The target is a HAD superfamily hydrolase from Treponema, or possibly one domain of it: MKKSILDGIKCAVFDMDGTILDSMTMWHTIADKYLMSIGKTPREDLWDNVKRLNMVETAEYFISDYGVEKTVEEIGIEVEKLIMKFYAESLQLKEGAEDFLRELNERKIPCVLATATERSCVLACMKRLDCEKYFSHIITCLDLNTSKSQPLIFEESARRCGAKPEESLVFEDALHAIRTAKKAGFKVCAVYDASNEELTEPPLTDWERILKLCDVNCKNLTELL

The starting design is a 63-residue minibinder: MKKKPNKKLLKKIIELFDKFILRLEGSYGEKQRKSYIKYAKRKLSEEDFKEFYKYAKEELAKR

Structure prediction before any mutation:
């Protein structure tokens, strides 16, 4: 008899961006979409030039290299508004994510949404997608004054379900968060996202490093069913 | 080549830090702040960078 990773779990802890929400393409194309929104034509090298810049440097790059006639402050505010608009109006679940959440709810497995995303963006998005109902709890890093470099958000998620770390399954796409969850004693399902093909820590891609750490992995969450 | 102090630039770099960098969350936020500190070091005189860095550390310690 073959055992499933879902057998005996008492709590499922889900990241949002890149795990159940197909939002990483937005983050990789926000510079393109911003420039287009103000009448500029993004060049094919845009991502390569901005991917390692902080927000202020990116705004300066828009001014210097695209002739954007706005201050850094104006650009920053406009980009932030555009990001919120994506959460509120257009971002979609990853294929299979809603079906998986529905199945876990049918099995009476409590689901917690544990995210680094600001609560306003989270709620706008989850309400629009009619997915808030799948989660017993929605917890953000800001709610706990923490980050996913610390285990607190995962531990609190499990605690709210009456579960120990070893009785819980964390669903994540981000290498740093997976390291934290594994170190804290959680089982981890790594969810593939195309952004994991980046080389944050050469010579391996983030996905290659994630595969060495996770307990299971998938591209579509329904693969676990 | 040694950059001269420029208090207008220092004020601007502090303001942008407060608005767009300081409160970013998680490891993303840590990467953004680390990158910004390097950026500030490239832009400011040694004296002004020390002032910025002291300010940045004090603000981060409040969190």
């Amino acid at each position: 008899m073959k055992k499933s990773i879902l057998d005996g779990i008492k709590c499922a802890v889900f990241d949002m961006d890149g795990t159940i929400l197909d939002s990483m393409t937005m983050w990789h194309t926000i510079a393109d979409k911003y420039l287009m929104s103000i009448g500029k034509t993004p060049r094919e090298d845009l991502w390569d030039n901005v991917k390692r810049l902080n927000m202020v440097e990116t705004a300066e790059y828009f001014i210097s290299d695209y002739g954007v006639e706005k201050t850094v402050e104006e650009i920053g505010i406009e980009v932030e508004k555009l990001i919120m608009k994506f959460y509120a109006e257009s971002l979609q679940l990853k294929e299979g994510a809603e079906d998986f959440l529905r199945e876990l709810n049918e099995r009476k497995i409590p689901c917690v949404l544990a995210t680094a995303t600001e609560r306003s963006c989270v709620l706008a998005c989850m309400k629009r997608l009619d997915c808030e109902k799948y989660f017993s709890h929605i917890i953000t890093c800001l709610d706990l004054n923490t980050s996913k470099s610390q285990p607190l958000i995962f531990e609190e998620s499990a605690r709210r379900c009456g579960a120990k770390p070893e009785e819980s399954l964390v669903f994540e796409d981000a290498l740093h968060a997976i390291r934290t969850a594994k170190k804290a004693g959680f089982k981890v399902c790594a969810v593939y996202d195309a952004s994991n093909e980046e080389l944050t820590e050469p010579p391996l891609t983030d996905w290659e490093r994630i595969l060495k750490l996770c307990d299971v992995n998938c591209k579509n969450l329904t693969e676990l069913l | 080549m040694k950059k001269k102090p420029n208090k207008k630039l220092l004020k601007k770099i502090i303001e942008l830090f407060d608005k767009f960098i300081l409160r970013l969350e998680g490891s993303y936020g840590e990467k953004q702040r680390k990158s910004y500190i390097k950026y500030a070091k490239r832009k400011l005189s040694e004296e002004d960078f020390k002032e910025f860095y002291k300010y940045a550390k004090e603000e981060l310690a409040k969190r």

The site centres on the target's helical residues Met55, Val56, Glu57, Glu60, Val72, Glu73, Gly76 and Glu80, with Asn54 in an adjoining loop and further contacts at Leu142 and His176. It mixes nonpolar surface with acidic side chains, and the binder meets it with two helices and the loop between them.

All structures and outcomes here are model predictions, untested by experiment. Each variant is made from the baseline, the best design so far, and compared with it. Mutations always refer to the binder.

## Position 30

Problem: Glu30, in the binder's second helix, only grazes the target's Ser149. How would Glu30Arg change engagement with the target?

Solution: It is predicted to weaken engagement, and the starting design remains the baseline. The variant cannot be placed reliably on the target, and so faint an original contact does not explain why.

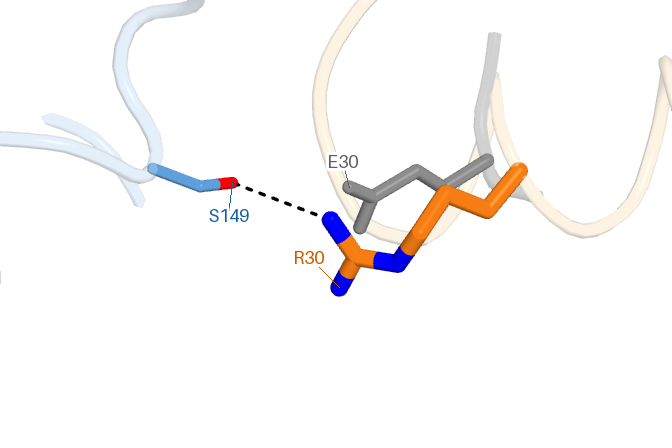
Glu30Arg beside the target's Ser149, with the old side chain gray, the new one orange and target residues blue. The close-ups each come from a single predicted structure, whose polar contacts are dashed; only those that persist from model to model count as bonds in the text.

## Position 43

Problem: Lys43, also in the second helix, lies just within reach of the target's Glu60. Can Lys43Glu be regarded as beneficial?

Solution: No, it is predicted to be detrimental and is dropped. No dependable binding arrangement emerges. A negative charge facing the target's acidic Glu60 may be repelled.

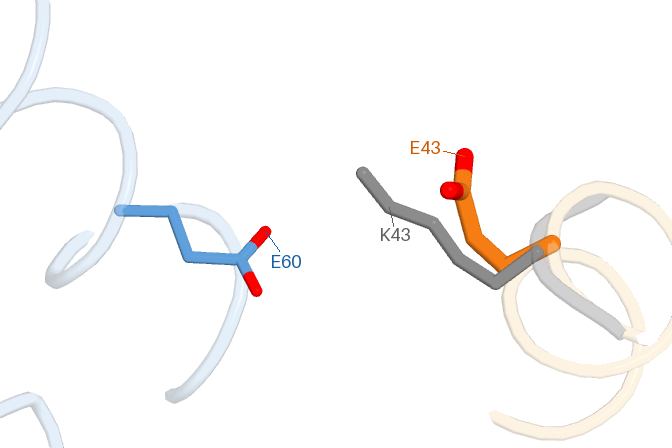
Lys43Glu near the target's Glu60, with the variant laid onto the earlier design's pose.

## Position 19

Problem: Lys19, in the first helix, brushes the target's Glu73. Does the Lys19Arg variant lose or gain affinity?

Solution: It gains predicted affinity and becomes the baseline. Arg19 forms a salt bridge with the target's Glu80. The charge is unchanged, so the benefit probably comes from arginine's longer reach and broad guanidinium group, which pairs well with a carboxylate.

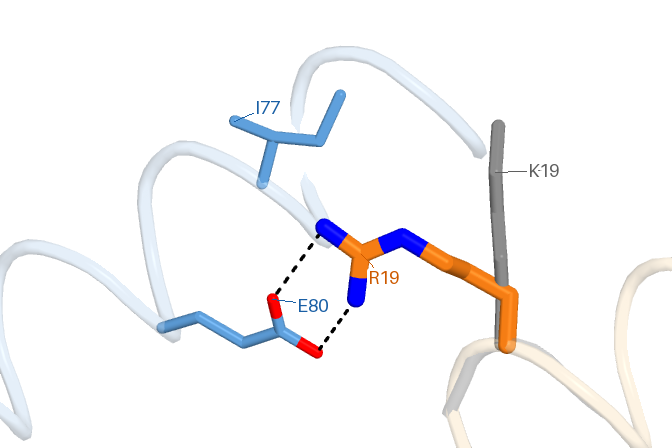
Lys19Arg with the target's Ile77 and Glu80, the old binder laid onto the new pose.

## Position 30 alongside Arg19

Problem: With Arg19 in place, Glu30 still only skims the target's Ser149. What's the verdict on Glu30Arg in this setting?

Solution: Unfavorable: predicted binding is much weaker, and the baseline stands. The binder's placement is again uncertain. Arg19 evidently does not make this mutation tolerable.

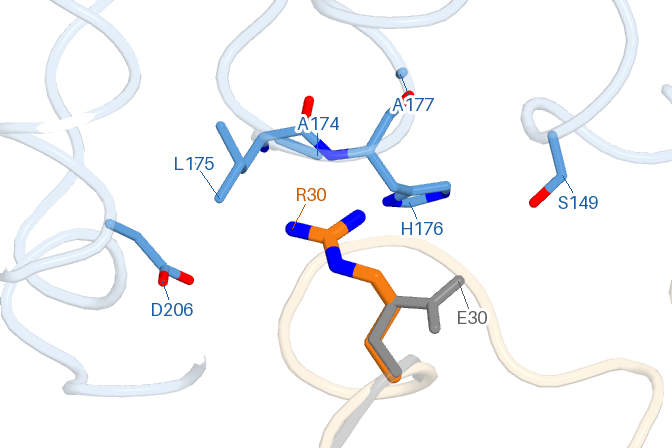
Glu30Arg laid onto the earlier design's pose, among target residues including Ser149, His176 and Asp206.

## Glutamine at position 30

Problem: How would Glu30Gln, which neutralizes the side chain lightly touching the target's Ser149, change engagement?

Solution: It is expected to weaken engagement greatly, so Glu30 stays. The model finds no trustworthy pose. Since both a neutral and a positive replacement lose, the negative charge may help this version of the binder, though its target contacts do not show how.

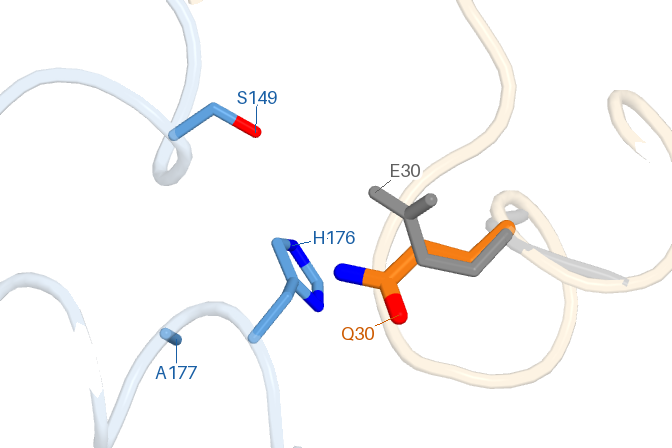
Glu30Gln laid onto the earlier design's pose, near the target's Ser149, His176 and Ala177.

## Positions 24, 29 and 30

Problem: The binder's loop residue Leu24 rests against the target's Met55. In the second helix, Gly29 makes no lasting contact and Glu30 grazes the target's Ser149. Is Leu24Lys/Gly29Trp/Glu30Arg beneficial?

Solution: Yes, the predicted gain is large, and all three mutations enter the baseline. Lys24 forms a salt bridge with the target's Glu80. Trp29 lies against the target's Trp27, Met55 and Ile83, while Arg30 hydrogen-bonds to its Ser149 and His176 and leans on that histidine.

Elsewhere, the binder's Phe20 gains contact with the target's Met55 and Glu25 with its Ser147, while Gln32 loses a hydrogen bond to the target's Leu53 backbone.

Tryptophan plausibly covers nonpolar surface that glycine could not, and lysine suits the acidic Glu80. No single mutation can take the credit, but Arg30, unfavorable by itself, seems to depend on one or both companions.

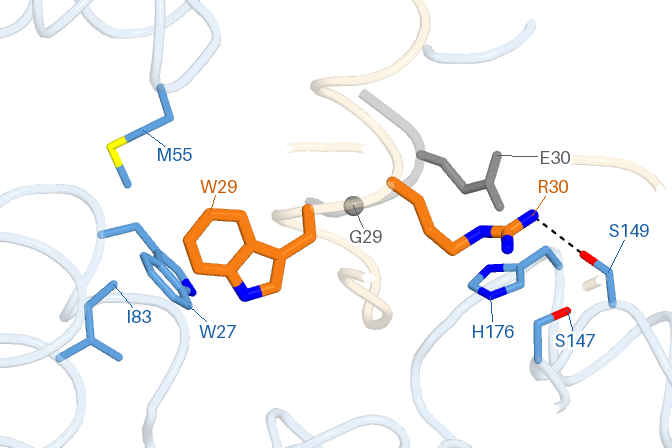
Gly29Trp and Glu30Arg with the target's Trp27, Met55, Ile83, Ser147, Ser149 and His176.

## Position 34

Problem: Lys34, in the second helix, has no persistent contact with the target. Does Lys34Ile lose or gain affinity?

Solution: It loses predicted affinity and is set aside. Ile34 makes no lasting contact either. The binder's Ser35 comes to rest on the target's Asn54, and the Lys62 backbone hydrogen-bonds to the target's Asn145, but these gains do not explain a loss. A nonpolar, beta-branched residue may simply suit this helix position less well.

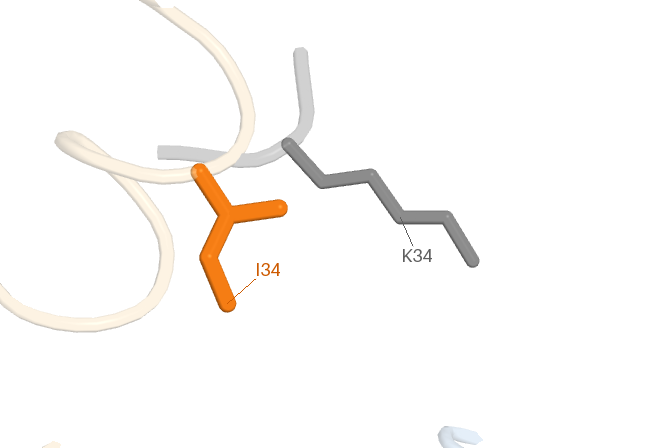
Lys34Ile, with no target residue close enough to be drawn.

## Position 39

Problem: Tyr39, in the second helix, lies across the target's Val56, Glu57 and Glu60 and hydrogen-bonds to Glu60. What's the verdict on Tyr39His?

Solution: Unfavorable: modelled binding is far weaker, so Tyr39 stays. His39 touches and hydrogen-bonds to the target's Glu57 but loses Val56 and Glu60. The smaller ring apparently cannot match tyrosine's broad face and far-reaching hydroxyl.

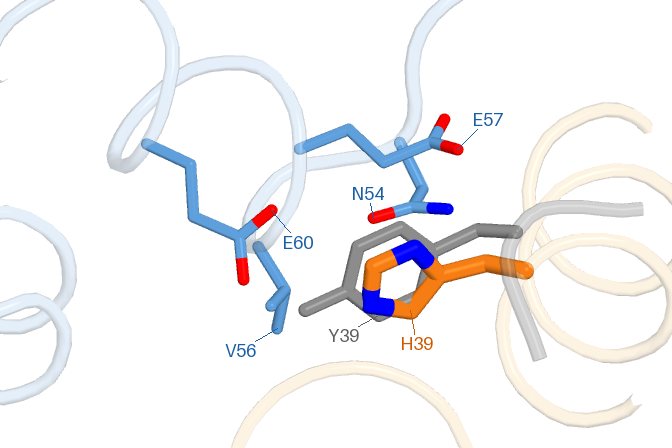
Tyr39His with the target's Asn54, Val56, Glu57 and Glu60.

## Position 21

Problem: Ile21, in the first helix, now sits against the target's Asn54. How would Ile21Phe change engagement?

Solution: It strengthens predicted engagement and is carried forward. Phe21 meets both Asn54 and Val56 of the target, suggesting that the larger ring fills this space better.

The binder's Ser35 also gains a backbone hydrogen bond with the target's Asn54 while losing its bond to Glu57. Arg63 picks up the target's Thr146, and Trp29 lets go of the target's Ile83.

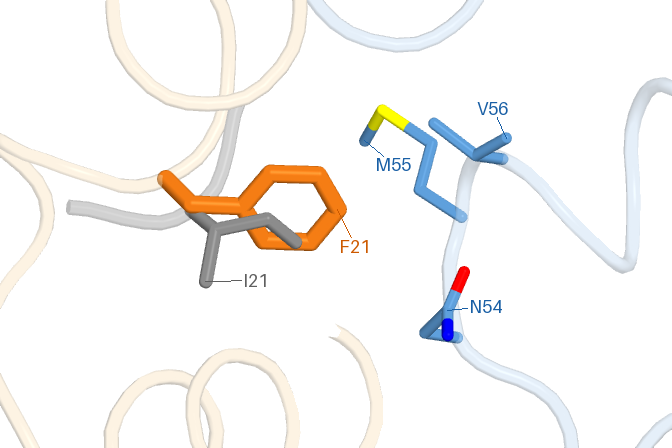
Ile21Phe with the target's Asn54, Met55 and Val56.

## Position 63

Problem: Arg63, at the binder's C-terminus, leans on the target's loop residue Thr146. Can Arg63Ser be considered beneficial?

Solution: No, it is predicted to be strongly detrimental, and Arg63 is kept. Ser63 only brushes the target's Asn145, and the binder's Glu25 loses contact with the target's Ser147. A long side chain may help hold the binder against this loop.

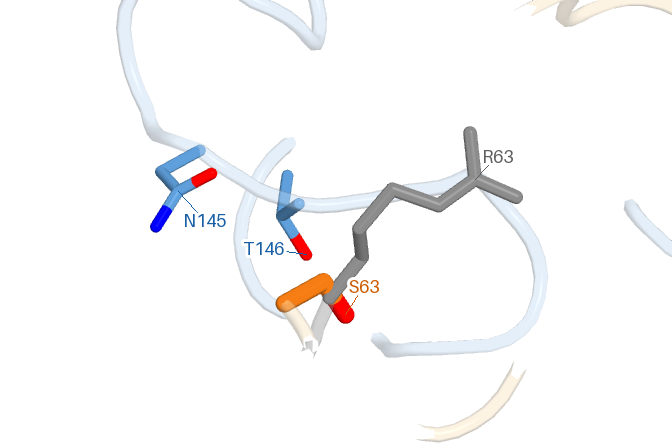
Arg63Ser with the target's Asn145 and Thr146.

## Positions 21, 30 and 36

Problem: Phe21 and the second helix's Tyr36 both contact the target's Asn54 and Val56. Arg30 hydrogen-bonds to the target's Ser149 and rests on His176. Does Phe21Val/Arg30Tyr/Tyr36Val lose or gain affinity?

Solution: It loses a great deal of predicted affinity, and none of the mutations is kept. Its position on the target is unresolved. Shrinking both rings to valine could leave a gap over the target's Asn54 and Val56, and tyrosine may not reproduce arginine's bond, but the effects cannot be separated.

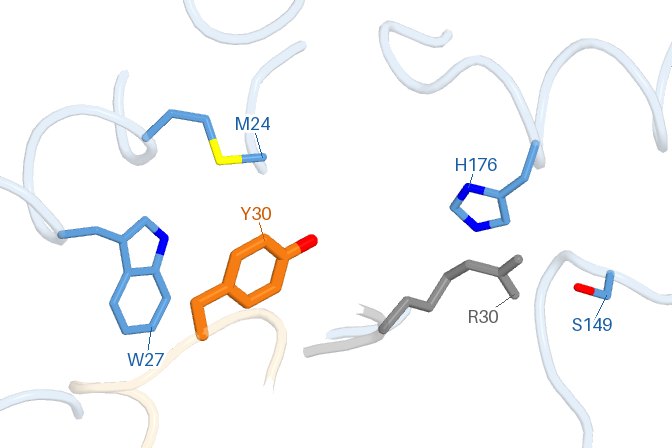
Arg30Tyr laid onto the earlier design's pose, near the target's Met24, Trp27, Ser149 and His176.

## Position 20

Problem: Phe20, in the first helix, nestles among the target's Met55, Glu73, Gly76, Ile77 and Glu80. What's the verdict on Phe20Met?

Solution: Unfavorable: computed binding is much weaker, with no reliable pose, so Phe20 remains. The target's Gly76, lacking a side chain, probably leaves a shallow hollow that a flat, rigid ring fills better than flexible methionine.

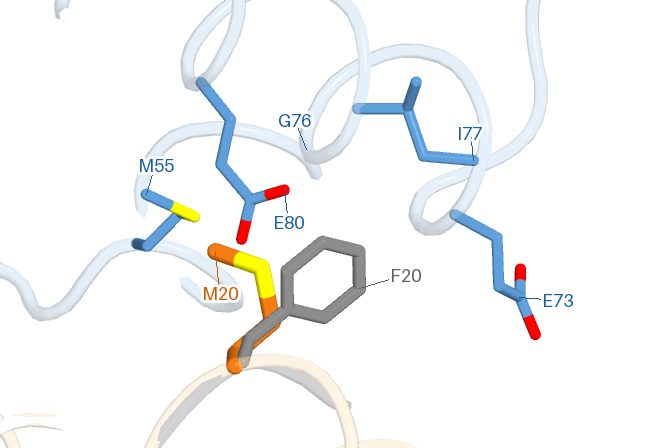
Phe20Met laid onto the earlier design's pose, among the target's Met55, Glu73, Gly76, Ile77 and Glu80.

## Glutamate at position 30

Problem: Arg30 bonds to the target's Ser149 and lies against His176. How would Arg30Glu, restoring the starting residue, change engagement?

Solution: It sharply weakens predicted engagement, and the baseline is unchanged. Glu30 still touches the target's His176, but the Ser149 hydrogen bond disappears, as does the contact between the binder's Arg63 and the target's Thr146. This isolates arginine's contribution: the earlier preference for glutamate is reversed, presumably because the surrounding mutations now position arginine to bond.

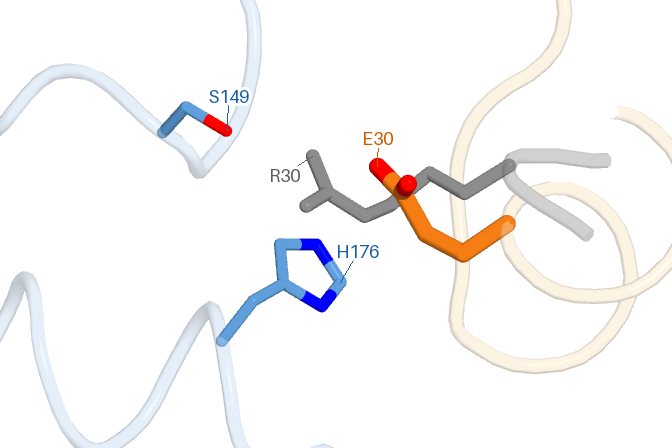
Arg30Glu with the target's Ser149 and His176.

## Position 42

Problem: Arg42, in the second helix, forms a salt bridge with the target's Glu57. Is Arg42Lys beneficial?

Solution: No, it is predicted to make little difference, and Arg42 is retained. Lys42 only just reaches the target's Glu57, but the binder's Ser35 gains a hydrogen bond to that residue, which may compensate.

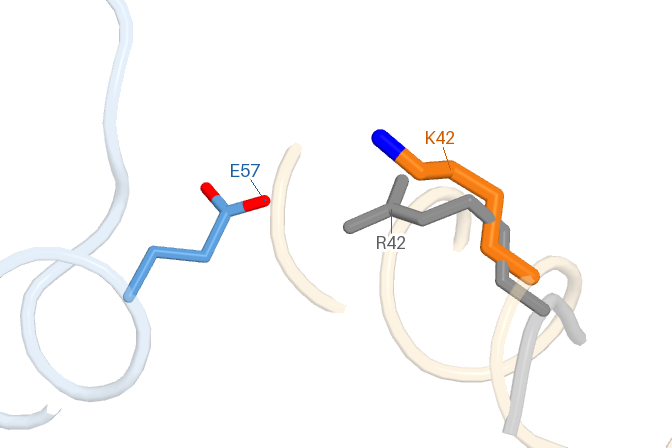
Arg42Lys with the target's Glu57.

## Isoleucine at position 30

Problem: Does Arg30Ile, replacing the side chain that bonds to the target's Ser149 and rests on His176, lose or gain affinity?

Solution: It loses predicted affinity, so Arg30 stays. Ile30 keeps contact with the target's His176, and the binder's Lys31 now touches the target's Glu198. Isoleucine's side chain cannot hydrogen-bond to Ser149, however, and its loss, like glutamate's, suggests that touching the histidine is not enough.

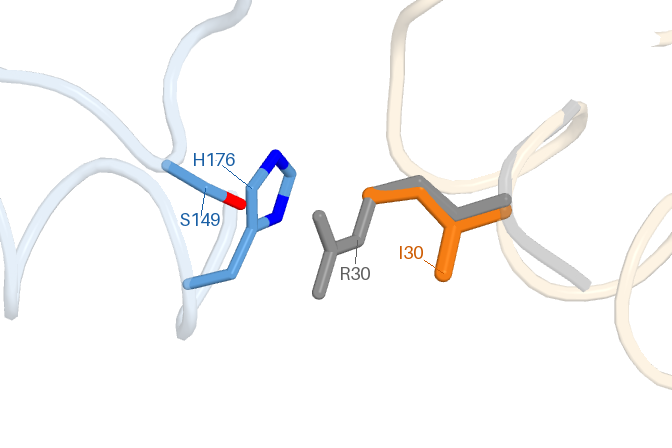
Arg30Ile with the target's Ser149 and His176.

## Positions 12, 19 and 32

Problem: In the first helix, Lys12 now only grazes the target's Glu73, and Arg19 pairs with its Glu80. In the second, Gln32 contacts the target's Asn54 and hydrogen-bonds to its Met55 backbone. What's the verdict on Lys12Gln/Arg19Phe/Gln32Leu?

Solution: Unfavorable: predicted binding is far weaker, and the variant is discarded. It has no well-defined placement. The new side chains can supply neither the salt bridge nor the bond to the backbone, a likely cause, though no one mutation can be blamed.

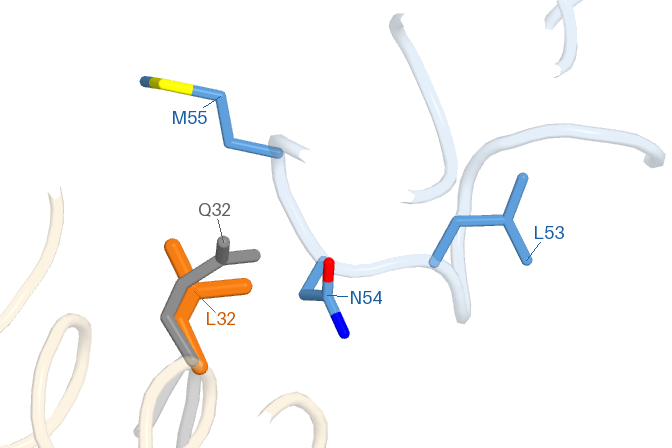
Gln32Leu laid onto the earlier design's pose, beside the target's Leu53, Asn54 and Met55.

## The resulting design

The best design carries Lys19Arg/Ile21Phe/Leu24Lys/Gly29Trp/Glu30Arg: MKKKPNKKLLKKIIELFDRFFLRKEGSYWRKQRKSYIKYAKRKLSEEDFKEFYKYAKEELAKR

It is predicted to bind far better than the starting design, with a confidently modelled interface.

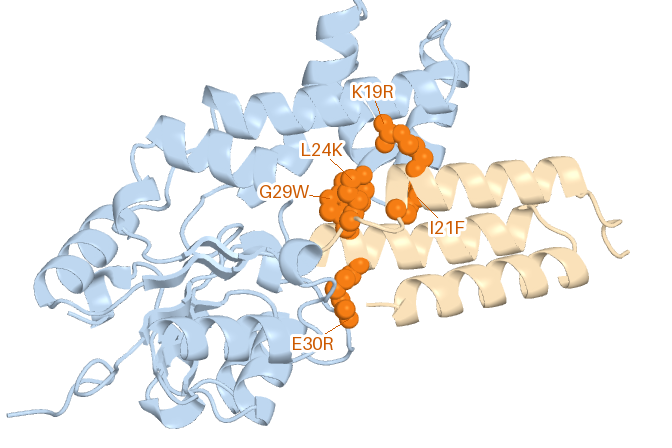
The whole final complex, with the target pale blue, the binder pale orange and side chains that differ from the start as orange spheres.

The predictions favor an aromatic core on the binder: Phe20 over the target's Gly76, Phe21 and Tyr36 against its Asn54 and Val56, Trp29 against its Trp27 and Met55, and Tyr39 reaching from its Val56 to Glu60. Tyr36 and Trp29 are supported by their contacts but are never varied alone.

Around this core, the models favor positive residues facing the target's acids: Arg19 and Lys24 at Glu80, and arginine or lysine at position 42 near Glu57. The binder's Gln32 supplies a hydrogen bond to the target's Met55 backbone, and the long Arg63 reaches its Thr146. Arginine is preferred at position 30, by the target's Ser149 and His176, but only in designs that also carry Lys24 and Trp29.

The predictions argue against replacing Phe20 or Tyr39 with smaller side chains, shortening Arg63, placing an acid at position 43 opposite the target's Glu60, or trading Lys34 for isoleucine.